The target, a bacterial CBS domain-containing protein: MLKAKDLMTKDVITISPDATLADAIEILITKKISGMPVIDADKKMIGIISEKDILNFAFSGNLHNTKVKEAMTKNVTSFPPDADIDSITLAIGQHQFRRVPIVEDGKVLGIISRRDIIRVALQLGKK

The starting nanobody: DVQLQASGGGSVQAGGSLRLSCVASQNIQIFVLLGWYRQVPGSQRERVALIIDSVGSYAGSVEGRFTISRDNAKNSIYLQMNNLKPEDSAVYYCRALGSGDYWGQGTQVTVSS

The site centred on a target helix presenting D23, E26, I27, T30 and K31, a hydrophobic side chain amid charged and polar ones. Beside it lay the target's loop from I13 to A19, along with I39 and K43. The binder's CDR2 rested along the helix, CDR1 covered target I13 and I27, and CDR3 reached from target D23 across the loop. Numbering is sequential along each chain and follows no antibody scheme. All structures and binding effects here were computed, not measured, and may be mistaken. Each trial was built on, and compared with, the best design so far, called the reference.

Trial 1, L33→F/D53→L/R95→K, was predicted to be severely damaging. Binder L33 had rested on target I27, while D53 and R95 formed salt bridges with target K31 and D23. The variant could not be placed reliably. Leucine cannot pair with a charge, lysine has less reach than arginine and phenylalanine needs more room, so any of them may have contributed.

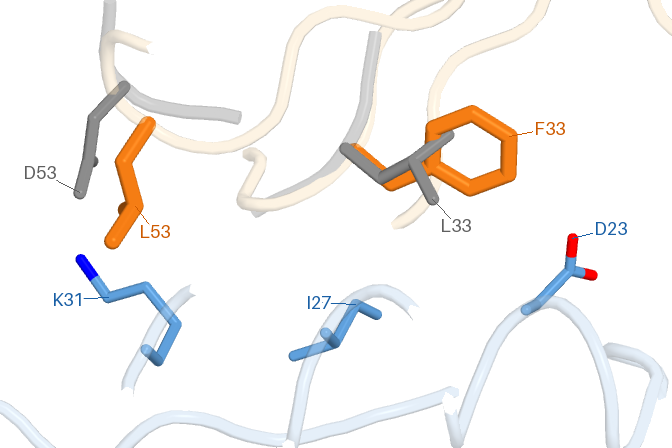
L33→F and D53→L laid onto the earlier pose near target D23, I27 and K31, with old side chains gray, new ones orange and target residues blue. Here and below, any dashes link polar atoms that lie close in one sampled model; the description keeps to bonds found in a majority of the models.

In trial 2, V55→G/L97→V was strongly disfavored by the calculation. Binder V55 had touched target T30, and L97 had nestled against target I15, A19 and D23. Both substitutions trimmed nonpolar surface, which may explain why no dependable binding mode emerged.

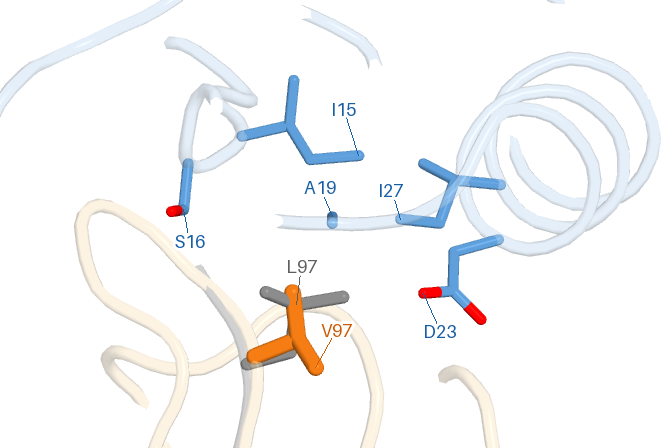
L97→V with target I15, S16, A19, D23 and I27.

Trial 3, Q29→K, was predicted to be tolerated, with essentially no change. Neither side chain at this CDR1 position engaged the target consistently. Binder L97 lost its contact with target I15 at no apparent cost, and the starting design remained the reference.

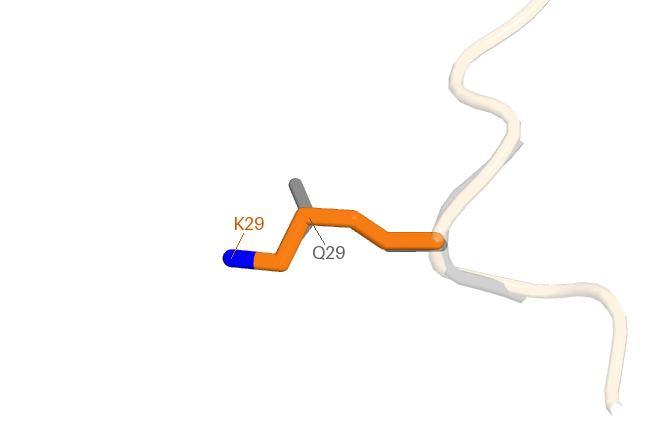
Q29→K, with no target residue near enough to draw.

With G98→P in trial 4, the modelled interface deteriorated sharply. The backbone of binder G98 had hydrogen-bonded to that of target S16. Proline lacks an amide hydrogen and restricts the backbone, so it probably could not preserve that arrangement, and the binder's placement became uncertain.

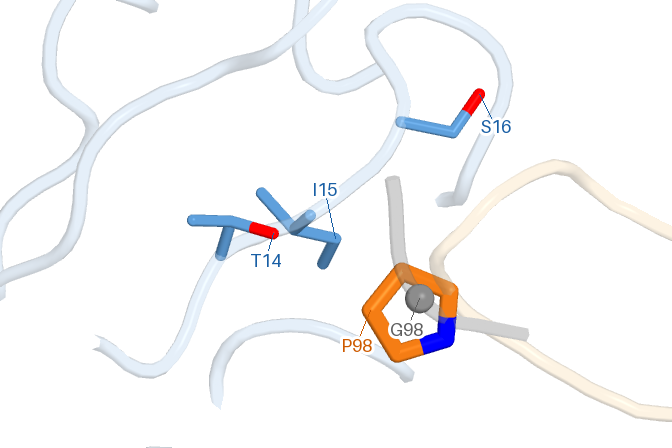
G98→P beside target T14, I15 and S16.

The calculation heavily disfavored trial 5, D53→S/L97→Y/G98→H. It removed the charge paired with target K31 and put bulky rings where CDR3 had fitted against target S16 and A19. No convincing pose remained, perhaps through lost attraction, crowding or both.

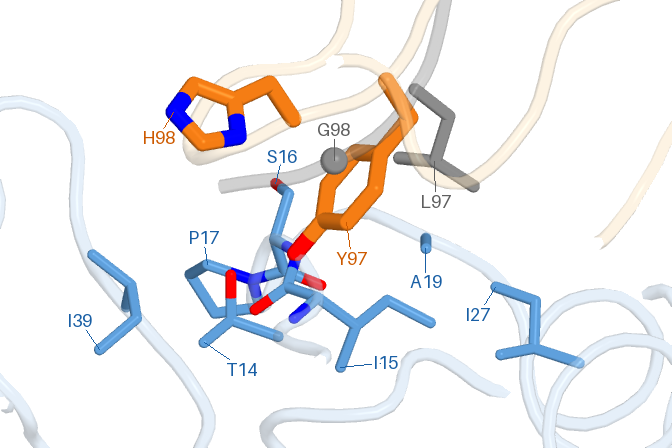
L97→Y and G98→H laid onto the earlier pose near target I15, S16, A19 and I27.

In trial 6, L50→I greatly improved the modelled interface and entered the reference. Both isomers lay against target E26, but the binder's framework residue R47 now formed a salt bridge with that glutamate too. Moving the side-chain branch closer to the backbone may have left room for the charges to meet.

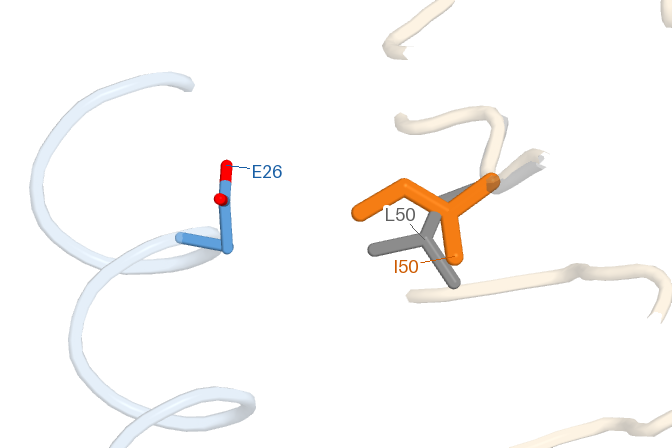
L50→I beside target E26.

Trial 7, S99→D, was predicted to be highly damaging. Binder S99 had leaned on target I39, whereas the variant adopted a different pose, with a backbone hydrogen bond between D99 and target K32. An extra negative charge near binder D101 may have unsettled the original arrangement.

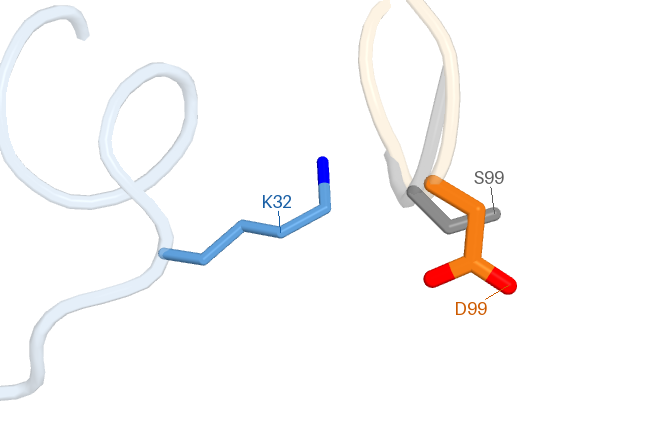
S99→D near target K32, with the old binder laid onto the new pose.

I52→L, in trial 8, was strongly disfavored. Binder I52 had sat among target E26, I27, T30 and K31, and with leucine the complex was no longer well defined. Since size and hydrophobicity hardly changed, this patch of helix seemed to need isoleucine's particular shape.

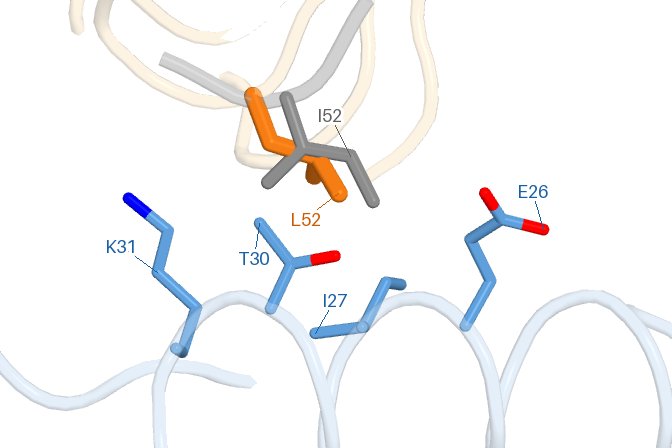
I52→L among target E26, I27, T30 and K31.

Trial 9 introduced V32→F/L97→F/D101→E, and the modelled interface deteriorated badly. Binder V32 had contacted target I13 and I27, L97 had covered target A19 and D23, and D101 had only grazed target S16. The variant found no trustworthy pose. Aromatic rings may have overfilled the aliphatic positions, although no substitution was tested separately.

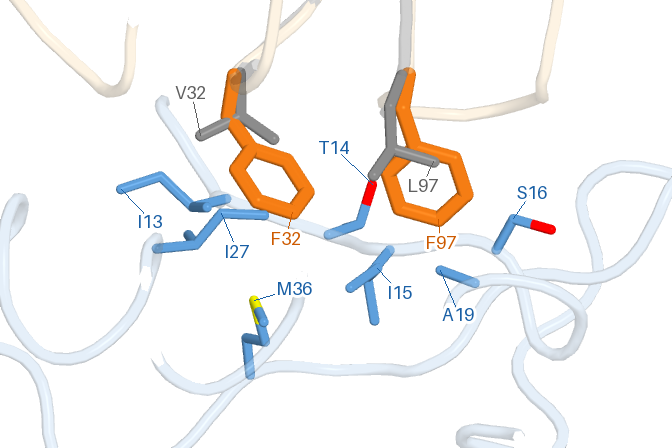
V32→F and L97→F laid onto the earlier pose near target I13, I15, A19 and I27.

In trial 10, L33→I/S99→F was predicted to be very damaging. The original residues had touched target I27 and I39, respectively, and the variant could not be positioned with confidence. Altered branching in CDR1 or added bulk in CDR3 could have been responsible.

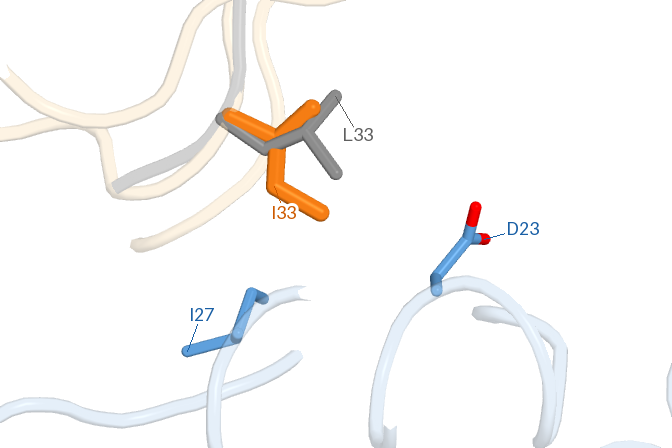
L33→I laid onto the earlier pose near target D23 and I27.

Trial 11, S99→D/D101→N, was favored by the calculation and became the reference. Binder D99 kept the contact with target I39, adding a hydrogen bond to target T14 and a salt bridge with target K43. Binder N101 merely brushed target S16, D18 and A19, yet it was the only difference from trial 7. Neutralizing position 101 plausibly relieved repulsion from binder D99 or target D18, letting the new aspartate be useful.

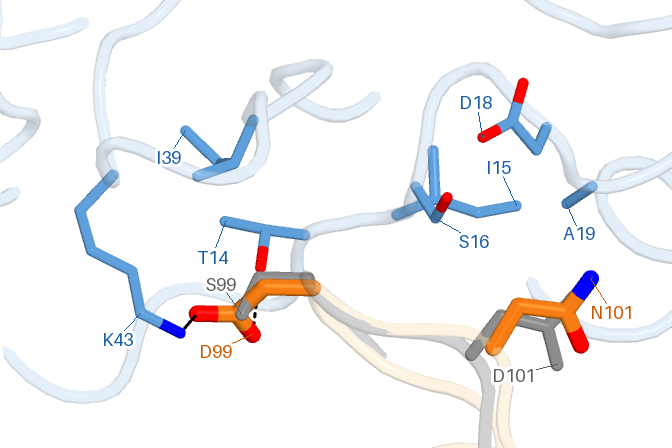
S99→D and D101→N with target T14, S16, D18, A19, I39 and K43.

With L33→I/R95→Y/G98→Y in trial 12, the modelled interface deteriorated severely. Tyrosine could not replace the salt bridge from binder R95 to target D23, and a ring at 98 may have obstructed the backbone pairing with target S16. The contact with target I27 could also have suffered, but without a reliable pose the causes stayed unresolved.

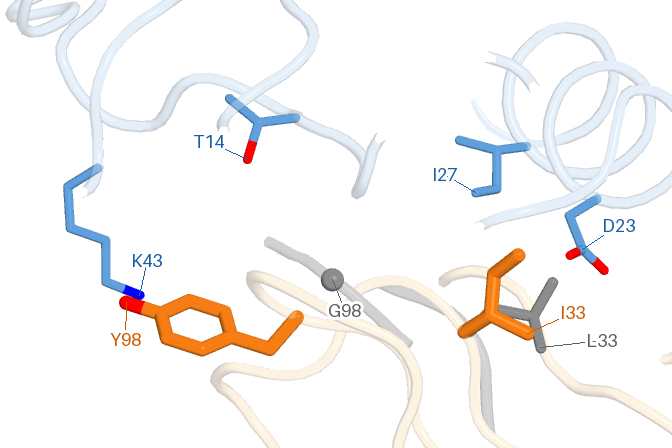
G98→Y and L33→I laid onto the earlier pose near target T14, D23, I27 and K43.

Trial 13, I30→R/V55→T/S57→R, was predicted to be advantageous, and all three were carried forward. Binder S57 had scarcely reached target E26, whereas R57 formed a salt bridge with it. Binder T55, similar in shape to valine, kept the contact with target T30. Against this, the previously unengaged binder position 30 now put a positive charge near target K43, and D99 lost its hydrogen bond to target T14. The new salt bridge was a likely source of the gain, though it was not isolated.

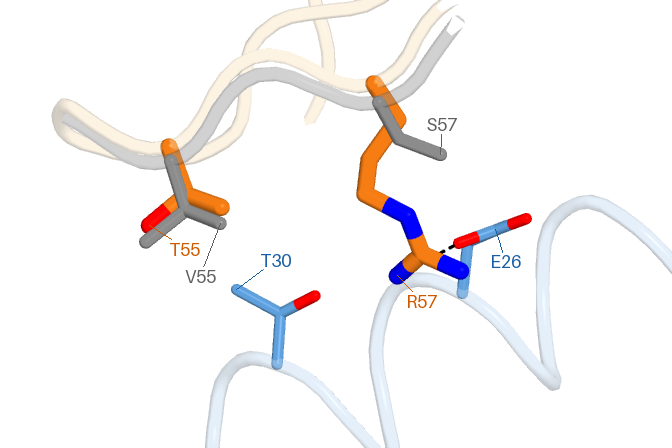
S57→R and V55→T beside target E26 and T30.

In trial 14, the calculation strongly disfavored I52→K/G100→H. Lysine put a charge where binder I52 had fitted against the helix, close to target K31, while histidine added bulk where G100 had skimmed target S16. No credible pose resulted. Trial 8 made position 52 the likelier cause, without clearing the histidine.

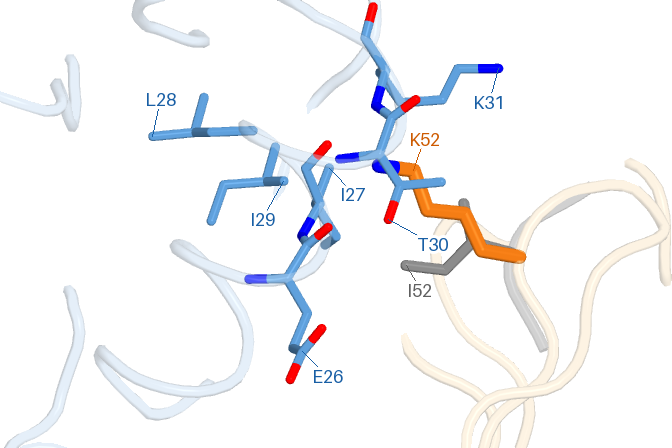
I52→K laid onto the earlier pose near target E26, I27, T30 and K31.

Trial 15, R57→T/D99→S/N101→D, made the modelled interface deteriorate steeply. Binder T57 only grazed target E26, and S99 still touched target I39 but offered no charge to target K43. Binder position 101 kept its faint loop contacts. The lost salt bridges probably explained the decline, though their shares could not be separated.

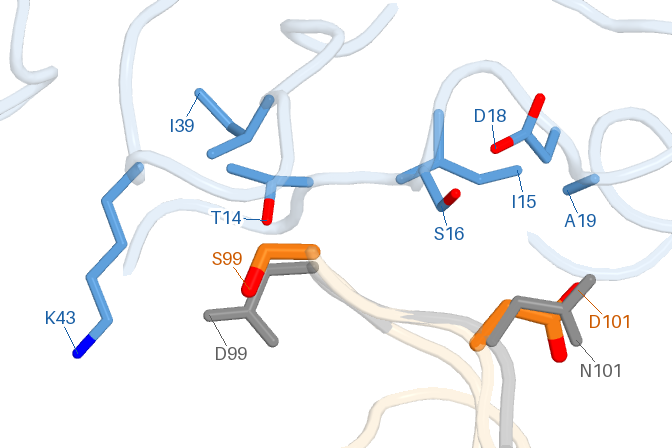
D99→S and N101→D with target T14, S16, D18, A19, I39 and K43.

L97→K, in trial 16, was predicted to be highly damaging. Binder L97 had rested on target A19 and D23, and lysine left the pose undetermined despite the nearby aspartate. Together with the valine and aromatic variants, this suggested a need for a nonpolar side chain of leucine's size.

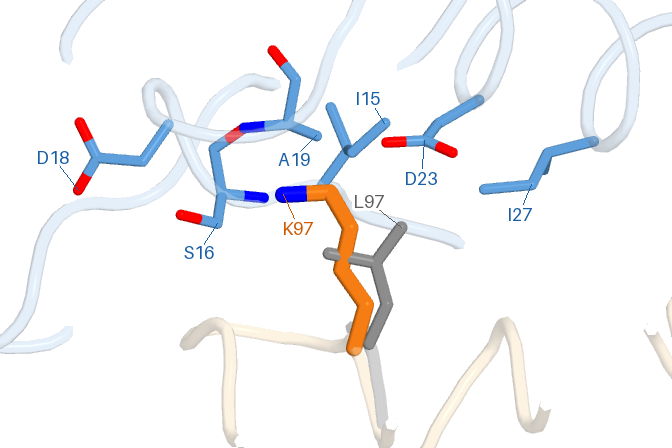
L97→K laid onto the earlier pose near target I15, D18, A19, D23 and I27.

The best design overall came from trial 13: DVQLQASGGGSVQAGGSLRLSCVASQNIQRFVLLGWYRQVPGSQRERVAIIIDSTGRYAGSVEGRFTISRDNAKNSIYLQMNNLKPEDSAVYYCRALGDGNYWGQGTQVTVSS

It carried I30→R/L50→I/V55→T/S57→R/S99→D/D101→N. The calculation favored it greatly over the start and modelled its interface with confidence.

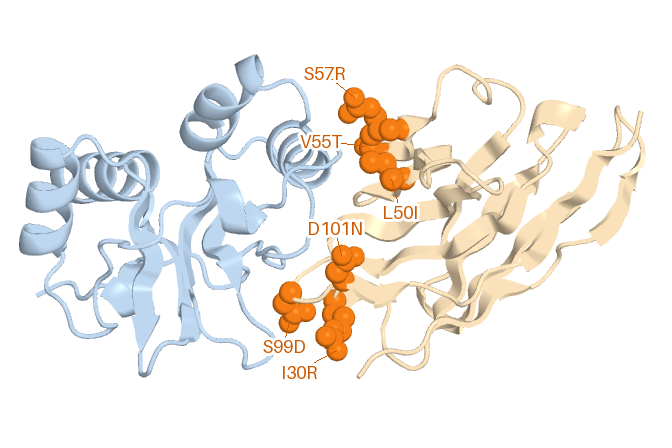
The whole final complex, with the target pale blue, the binder pale orange and side chains that differ from the start as orange spheres.

For this target, the predictions favor a closely fitted aliphatic centre: binder V32 and L33 on target I27, isoleucines at 50 and 52 against the helix, and L97 on target A19 and D23. Glycine at binder position 98 suits the backbone pairing with target S16. Around that centre they favor complementary charges, with binder R47 and R57 facing target E26, R95 facing target D23, and D53 facing target K31. Binder D99 adds a pairing with target K43, but was favored only alongside neutral N101. Binder position 29 appears permissive, and 55 accommodates valine or threonine. The predictions argue against aromatic bulk or lysine in the centre, replacing G98, giving up the salt bridges, and treating leucine and isoleucine as interchangeable.